Q: How can a small protein grip a helical surface where hydrophobic side chains lie among charged ones? That is the problem this site on a DUF3343 domain-containing protein from Tissierellales poses for an 81-residue minibinder.

Target: MAGRKYYLTVIRSRNHAVKLHYVLDILDSNKFHLVSTPCEIQAGCSYSIKFYNLNDLSIIENEAKELSIEIFGTFSFERKEGKNIIKRIN

Starting binder: NKKIKKILREFLLNVIKNAEKNAGNPTKALKEFQKDFFKAAKRIKKVAGGDDEKAKKFLERVYKKSFALLFLPLYFASSNQ

The predicted pose of the binder on its target:
């Protein structure tokens, strides 16, 4: 059973993640969601921006750059054959 | 709407700068926020054209969300990240 593929852009600073999410949500409602970073990524106790269209990554990168917010990395999540497949995109 | 997003982006960047610059001076932070918001609201109403009630509802949502953004530094001051 396949789940919907999604992406997490990880931001190690909690304050920065919340700030970036507020900006993204105001500019593009319902595209970007703030979630806790899964432990599998080994980015500490951090937050991530969850989204479903890889083309939207450039929006996150542009807004982070304007705000001088450091991105740890972006990861894809996909469930295949009963397993969670995690790949680093950036 | 492309023009409205541009106006909002400029406004939001100013809100963030204001929040950082005026941390510890909430009266000044609020005054500058309101000035910046009314300037952006005027520009958005001009671009949207005509439907004052729809623009008012949209601008109320923007005000509430961006107001929270103004005070994020205070909220996280104790964590000092």
């Amino acid at each position: 059973m396949a789940g919907r593929k999604y992406y997490l852009t990880v931001i190690r600073s909690r304050n920065h993640a919340v700030k970036l999410h507020y900006v993204l949500d105001i500019l593009d409602s319902n595209k970007f969601h703030l979630v806790s970073t899964p432990c599998e990524i080994q980015a500490g106790c951090s937050y991530s921006i969850k989204f479903y269209n890889l083309n939207d990554l450039s929006i996150i990168e542009n807004e982070a750059k304007e705000l001088s917010i450091e991105i740890f990395g972006t990861f894809s999540f996909e469930r295949k054959e009963g397993k969670n497949i995690i790949k680093r995109i950036n | 709407n492309k023009k409205i997003k541009k106006i909002l982006r400029e406004f939001l960047l100013n809100v963030i700068k204001n929040a950082e610059k005026n941390a510890g001076n909430p009266t000044k932070a609020l005054k500058e926020f309101q000035k910046d918001f009314f300037k952006a609201a005027k520009r958005i109403k001009k671009v949207a054209g005509g439907d004052d009630e729809k623009a008012k509802k949209f601008l109320e949502r923007v005000y509430k969300k961006s107001f929270a953004l103004l005070f994020l530094p205070l909220y996280f001051a104790s964590s000092n990240q």

A: It must cover target V18, Y22, V23, I26, L27 and L67 while accommodating K19, D25, D28, E63 and E66. All structures and outcomes here are computed predictions, untested by experiment.

Q: The first round mutates the binder with L12E+S66G. L12, in helix 1, rests on target V23, I26 and L27; S66, in helix 3, grazes I26. What happens?

A: Predicted binding is greatly reduced, with no reliable pose. Burying a charge among hydrocarbons is probably costly, and glycine may loosen the helix.

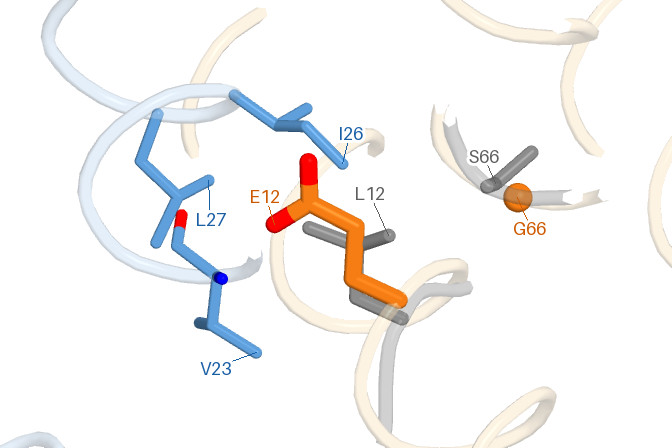
L12E+S66G overlaid on the earlier pose near target V23, I26 and L27, with old side chains gray, new ones orange and target residues blue. The close-ups each come from a single predicted structure, whose polar contacts are dashed; the text follows the consensus of the predictions, so the two can differ.

Q: What about L12M+K65Y+S79V? Besides L12, this replaces helix 3's K65, which pairs with target D25 and touches I26, and the noncontacting loop residue S79.

A: This is far inferior by the score, and its placement is uncertain. Tyrosine cannot keep the salt bridge, and methionine may fit poorly.

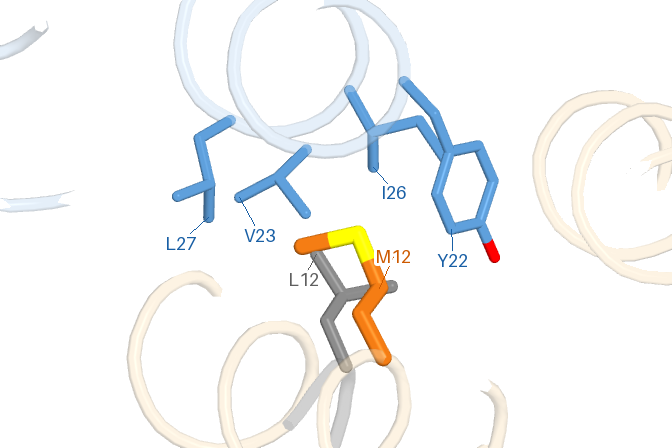
L12M beside target Y22, V23, I26 and L27.

Q: And I16V+Q81R? I16, in helix 1, meets target K19 and L67; terminal Q81 has no steady partner.

A: Predicted binding is essentially unchanged, so the starting design stays. V16 keeps L67 but loses K19, suggesting that a smaller hydrophobic residue suffices. R81 remains free.

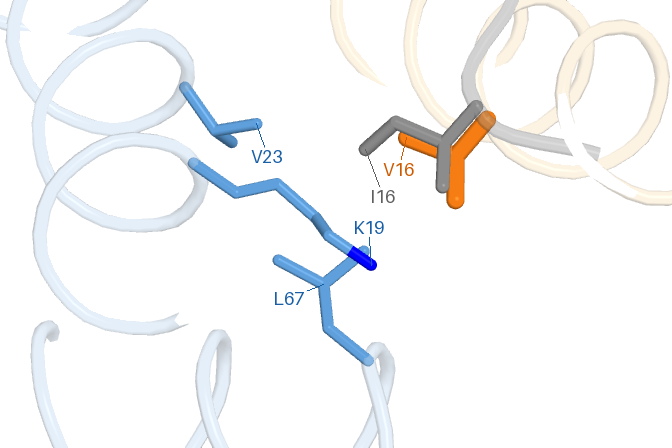
I16V with target K19, V23 and L67.

Q: Next is E10Q+L72F+F76D. E10, in helix 1, is off the interface. In the binder's final loop, L72 touches target V18, K19 and Y22, and F76 touches R14, N15 and V18.

A: The variant is predicted to bind more weakly. None of the new residues makes steady contact, so lost loop packing is a plausible cause.

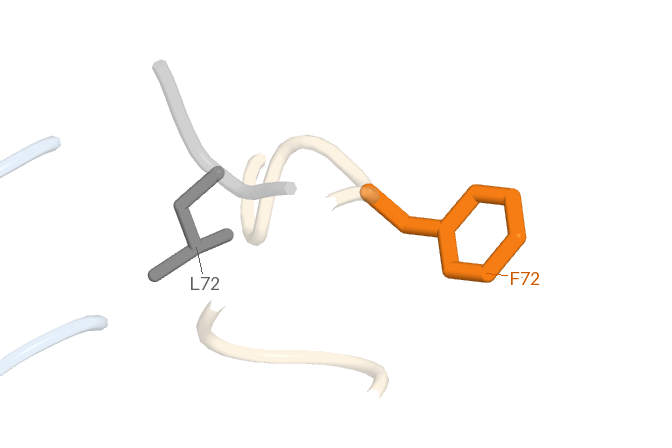
L72F, with the old binder overlaid on the new pose and no target residue near enough to draw.

Q: How does R9H+E20K fare? These helix 1 residues form salt bridges, R9 with target E63 and E20 with target K19.

A: The modelled interface deteriorates sharply, leaving no dependable pose. Histidine is short and mostly neutral, while the new lysine would face a like charge, so both bridges probably fail.

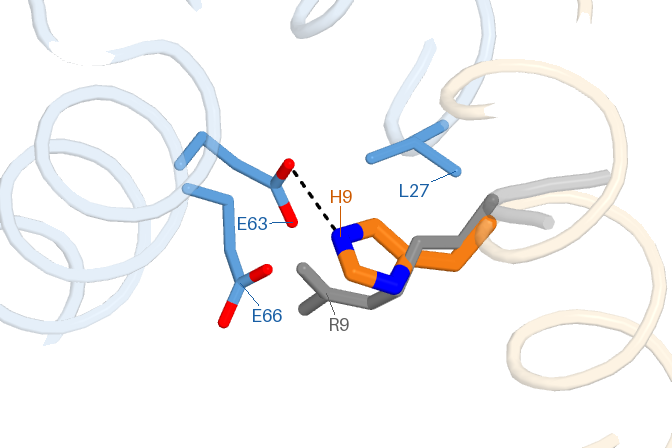
R9H near target L27, E63 and E66.

Q: Now K5R+L12V. K5, in helix 1, pairs with target D28, and L12 covers target V23, I26 and L27.

A: Predicted binding is greatly improved, making this the running best. R5 keeps D28 and also lies against L27, while V12 retains V23 and I26. Binder R9 gains target L27 and E66, though E20 loses its bridge and L13 leaves target L67. The smaller valine may let the arginines settle closer.

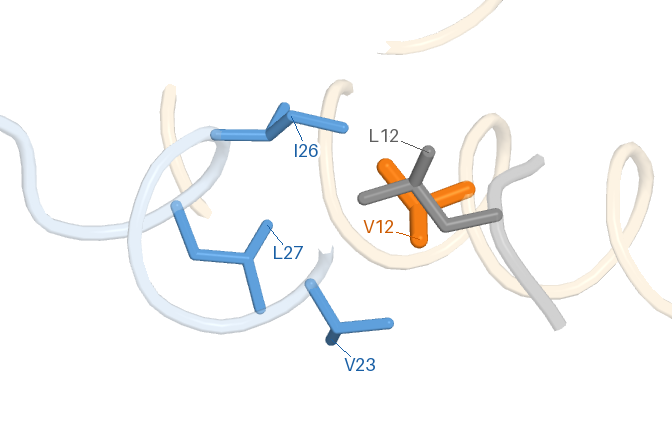
L12V against target V23, I26 and L27.

Q: From there, what does V12L+K42A+L72F do? V12 touches target V23 and I26, L72 touches V18, K19 and Y22, and K42 in helix 2 has no partner.

A: It is predicted to bind much more weakly. F72 keeps the same neighbors and A42 stays free, but L12 trades V23 for L27. That hints that valine fits better, although the mutations are not separated.

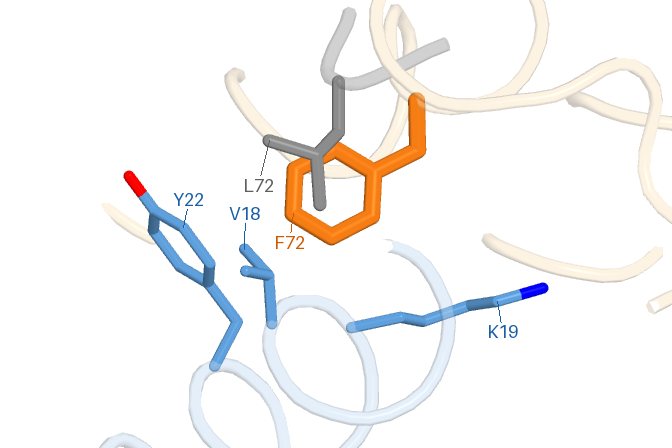
L72F beside target V18, K19 and Y22.

Q: And R5K+N14K+F76D? R5 engages target L27 and D28, F76 now touches target N15 and V18, and binder N14 in helix 1 contacts nothing on the target.

A: The result is far inferior by the score. K5 keeps the salt bridge but loses L27, and neither K14 nor D76 engages. Arginine may offer useful packing beyond its charge, though the loop's loss could also matter.

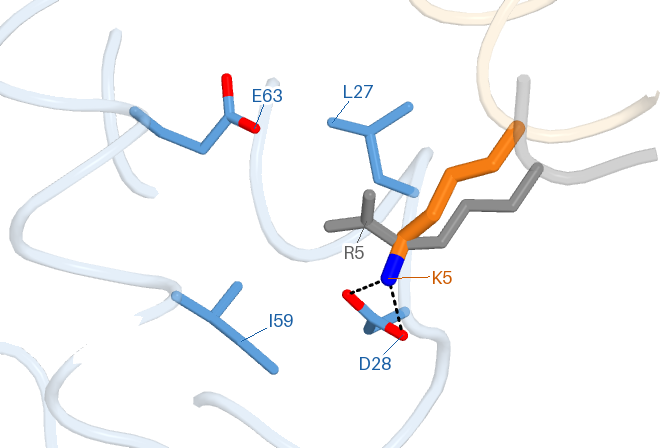
R5K near target L27, D28, I59 and E63.

Q: What of K2P+L72F? K2, at the start of helix 1, has no steady contact; L72 lies on target V18, K19 and Y22.

A: Predicted binding is strongly reduced. P2 stays free, F72 exchanges Y22 for N15, and binder E20 regains its bridge. These contacts do not readily explain so large a drop.

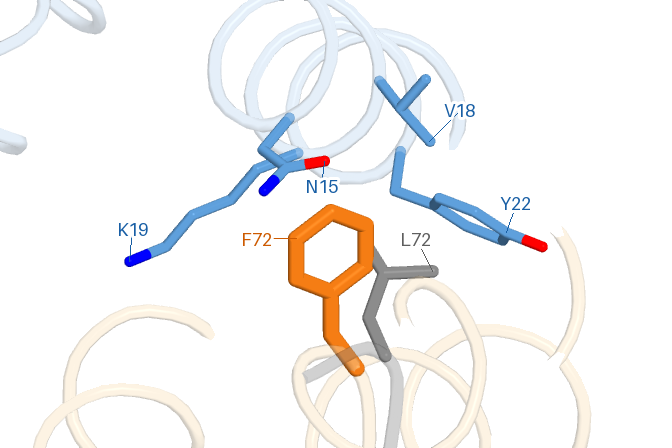
L72F among target N15, V18, K19 and Y22.

Q: Then comes R5N+I16Q, replacing the arginine at target L27 and D28 and the isoleucine at K19 and L67.

A: The modelled interface deteriorates severely, and no pose is trustworthy. Asparagine lacks arginine's reach and charge, and glutamine brings a polar group to a hydrophobic contact; either could be responsible.

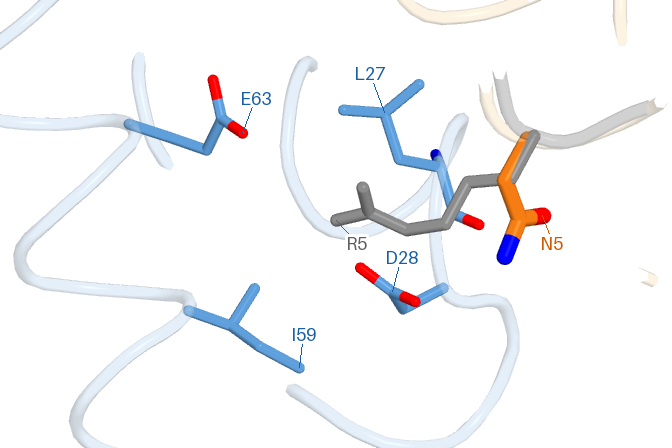
R5N overlaid on the earlier pose near target L27, D28 and E63.

Q: How about L69E+L72F? L69, in helix 3, now sits against target Y22 and V23, with L72 nearby on V18, K19 and Y22.

A: Much weaker binding is predicted, without a convincing placement. A carboxylate would likely be poorly solvated against those ring and methyl groups.

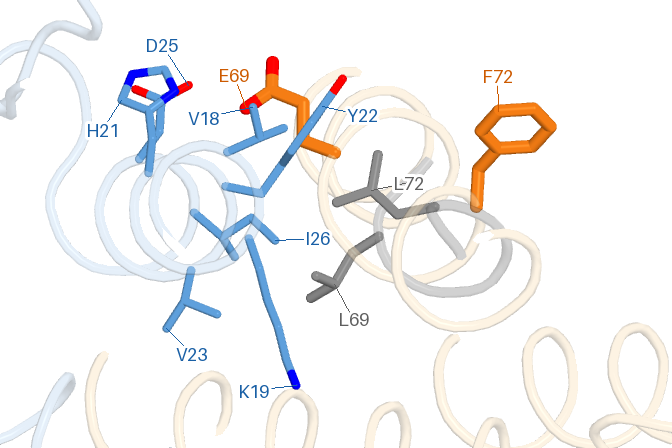
L69E+L72F overlaid on the earlier pose around target V18, K19, Y22 and V23.

Q: And L13E+F76V? L13, in helix 1, leans on target E66, and F76 on N15 and V18.

A: Predicted binding is heavily reduced and the pose is unresolved. The new glutamate may repel E66, while valine offers the loop less reach.

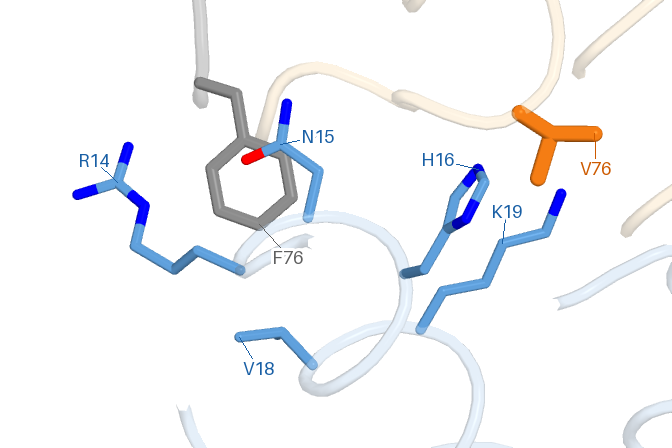
F76V overlaid on the earlier pose near target R14, N15 and V18.

Q: What follows from K65D+F76I? K65 bridges to target D25 and touches I26; F76 meets N15 and V18.

A: By the score, it is far inferior. D65 still touches I26 but puts a negative charge beside D25, and I76 keeps only N15. Repulsion replacing attraction is the likeliest explanation.

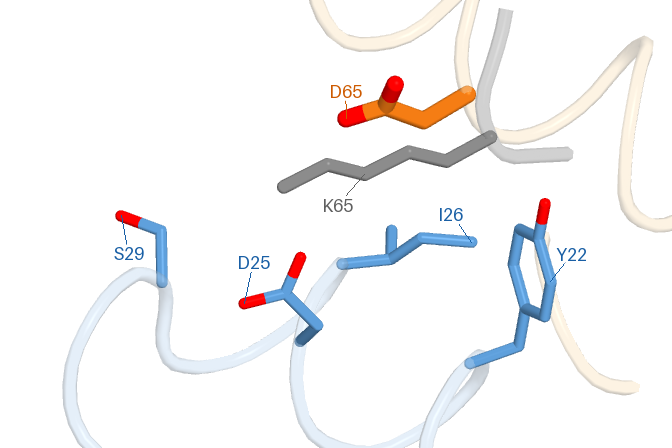
K65D beside target Y22, D25 and I26.

Q: Next, R9Q+F76T. R9 touches target L27 and bridges to E63 and E66; F76 again starts on N15 and V18.

A: Predicted binding is about the same, and the running best stays. Q9 hydrogen-bonds to E63. T76 disengages and binder L72 loses target V18 and K19, but binder L74 picks up N15. Apparently neither R9's charge nor F76's ring is indispensable.

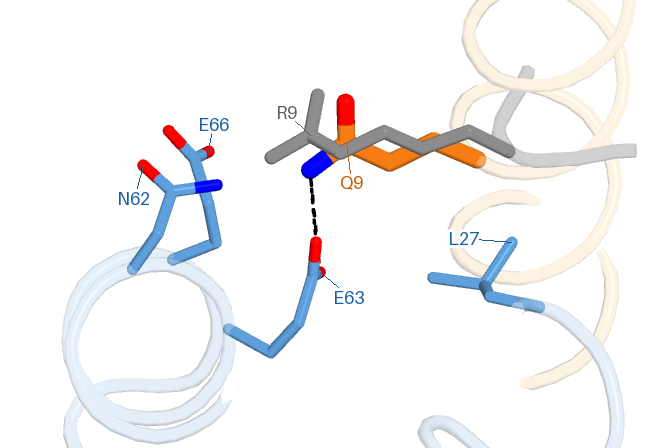
R9Q with target L27, N62, E63 and E66.

Q: What about I16V+I44M+L72F? I16 contacts target K19 and L67, L72 contacts V18, K19 and Y22, and I44 in helix 2 is off the interface.

A: The modelled interface improves, and this becomes the running best. The pose shifts: V16 adds Y22, binder L8 meets target I26 and L27, and R5 hydrogen-bonds to L27's backbone. Neither M44 nor F72 steadily touches the target. Closer seating of helix 1 may explain the gain, but no single mutation earns the credit, especially as I16V was neutral alongside Q81R.

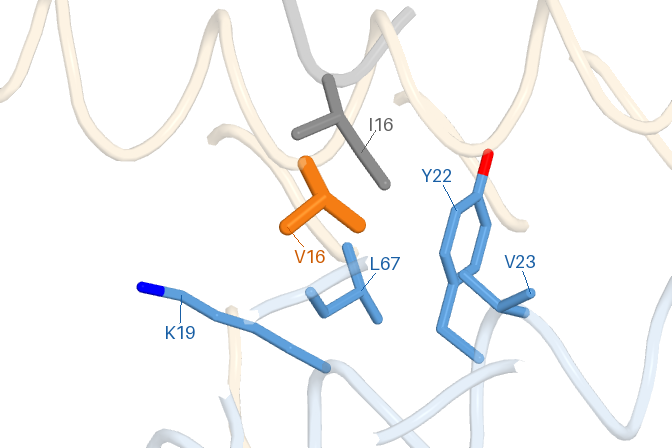
I16V among target K19, Y22, V23 and L67.

Q: On that design, how does V12W+S79I do? V12 now nestles among target Y22, V23, I26 and L27, while S79 has no partner.

A: It is predicted to bind far more weakly, with no credible pose. Tryptophan is probably too bulky for this enclosed position.

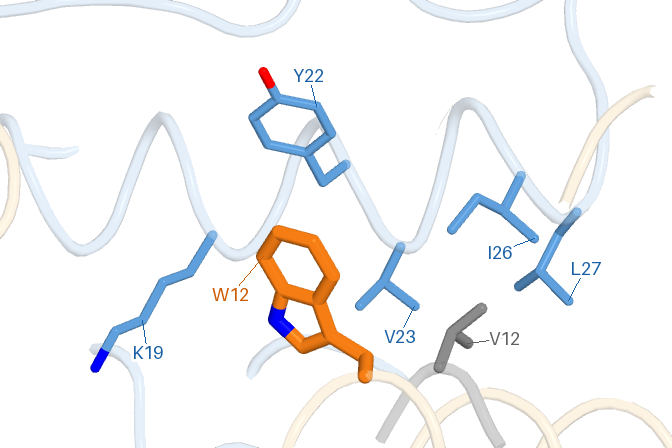
V12W amid target Y22, V23, I26 and L27.

Q: And S66N+A77R? S66 now touches and hydrogen-bonds to target Y22; A77, in the loop, just brushes target L34.

A: Predicted binding is markedly reduced. N66 keeps the hydrogen bond but loses the packing, and R77 finds no partner. Binder V16 loses target L67, and binder L69 loses K19. The larger asparagine may push the helices out of place.

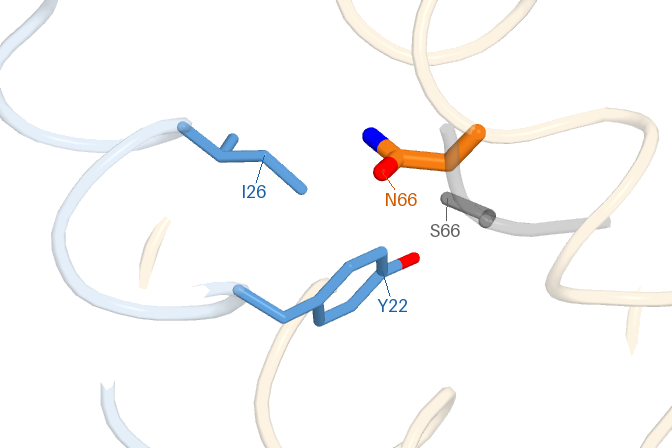
S66N beside target Y22 and I26.

Q: Which design is best overall?

A: The one carrying K5R+L12V+I16V+I44M+L72F. It is far superior to the start by the score, with a confidently modelled interface.

Final binder: NKKIRKILREFVLNVVKNAEKNAGNPTKALKEFQKDFFKAAKRMKKVAGGDDEKAKKFLERVYKKSFALLFFPLYFASSNQ

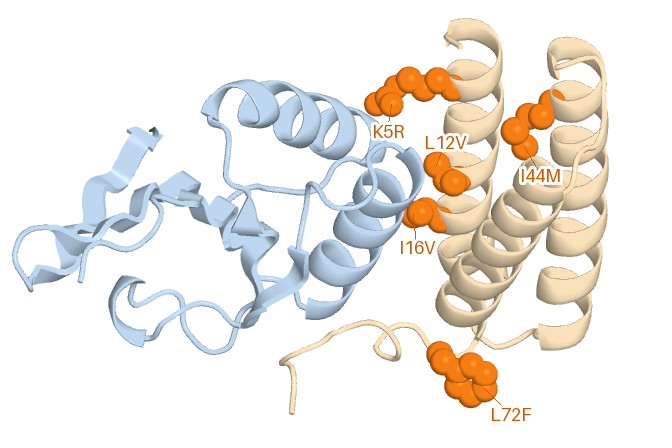
The final complex, with the target pale blue, the binder pale orange and side chains that differ from the start as orange spheres.

Q: So what does this target want from a binder?

A: The predictions favor a hydrophobic core from helices 1 and 3. Valines at binder positions 12 and 16, supported by L8, L13, V15, V62 and L69, cover target Y22, V23, I26, L27 and L67, and a small S66 hydrogen-bonds to Y22. Around the rim they favor complementary charges: binder R5 for target D28, K65 for D25 and E20 for K19. Position 9 faces target E63 and appears to accept arginine or glutamine, while the final loop's contacts seem expendable in some poses.

They disfavor bulk at binder position 12, acidic or polar replacements in the hydrophobic core, and like charges facing across the rim. Since mutations always came in groups, each of these preferences is an inference.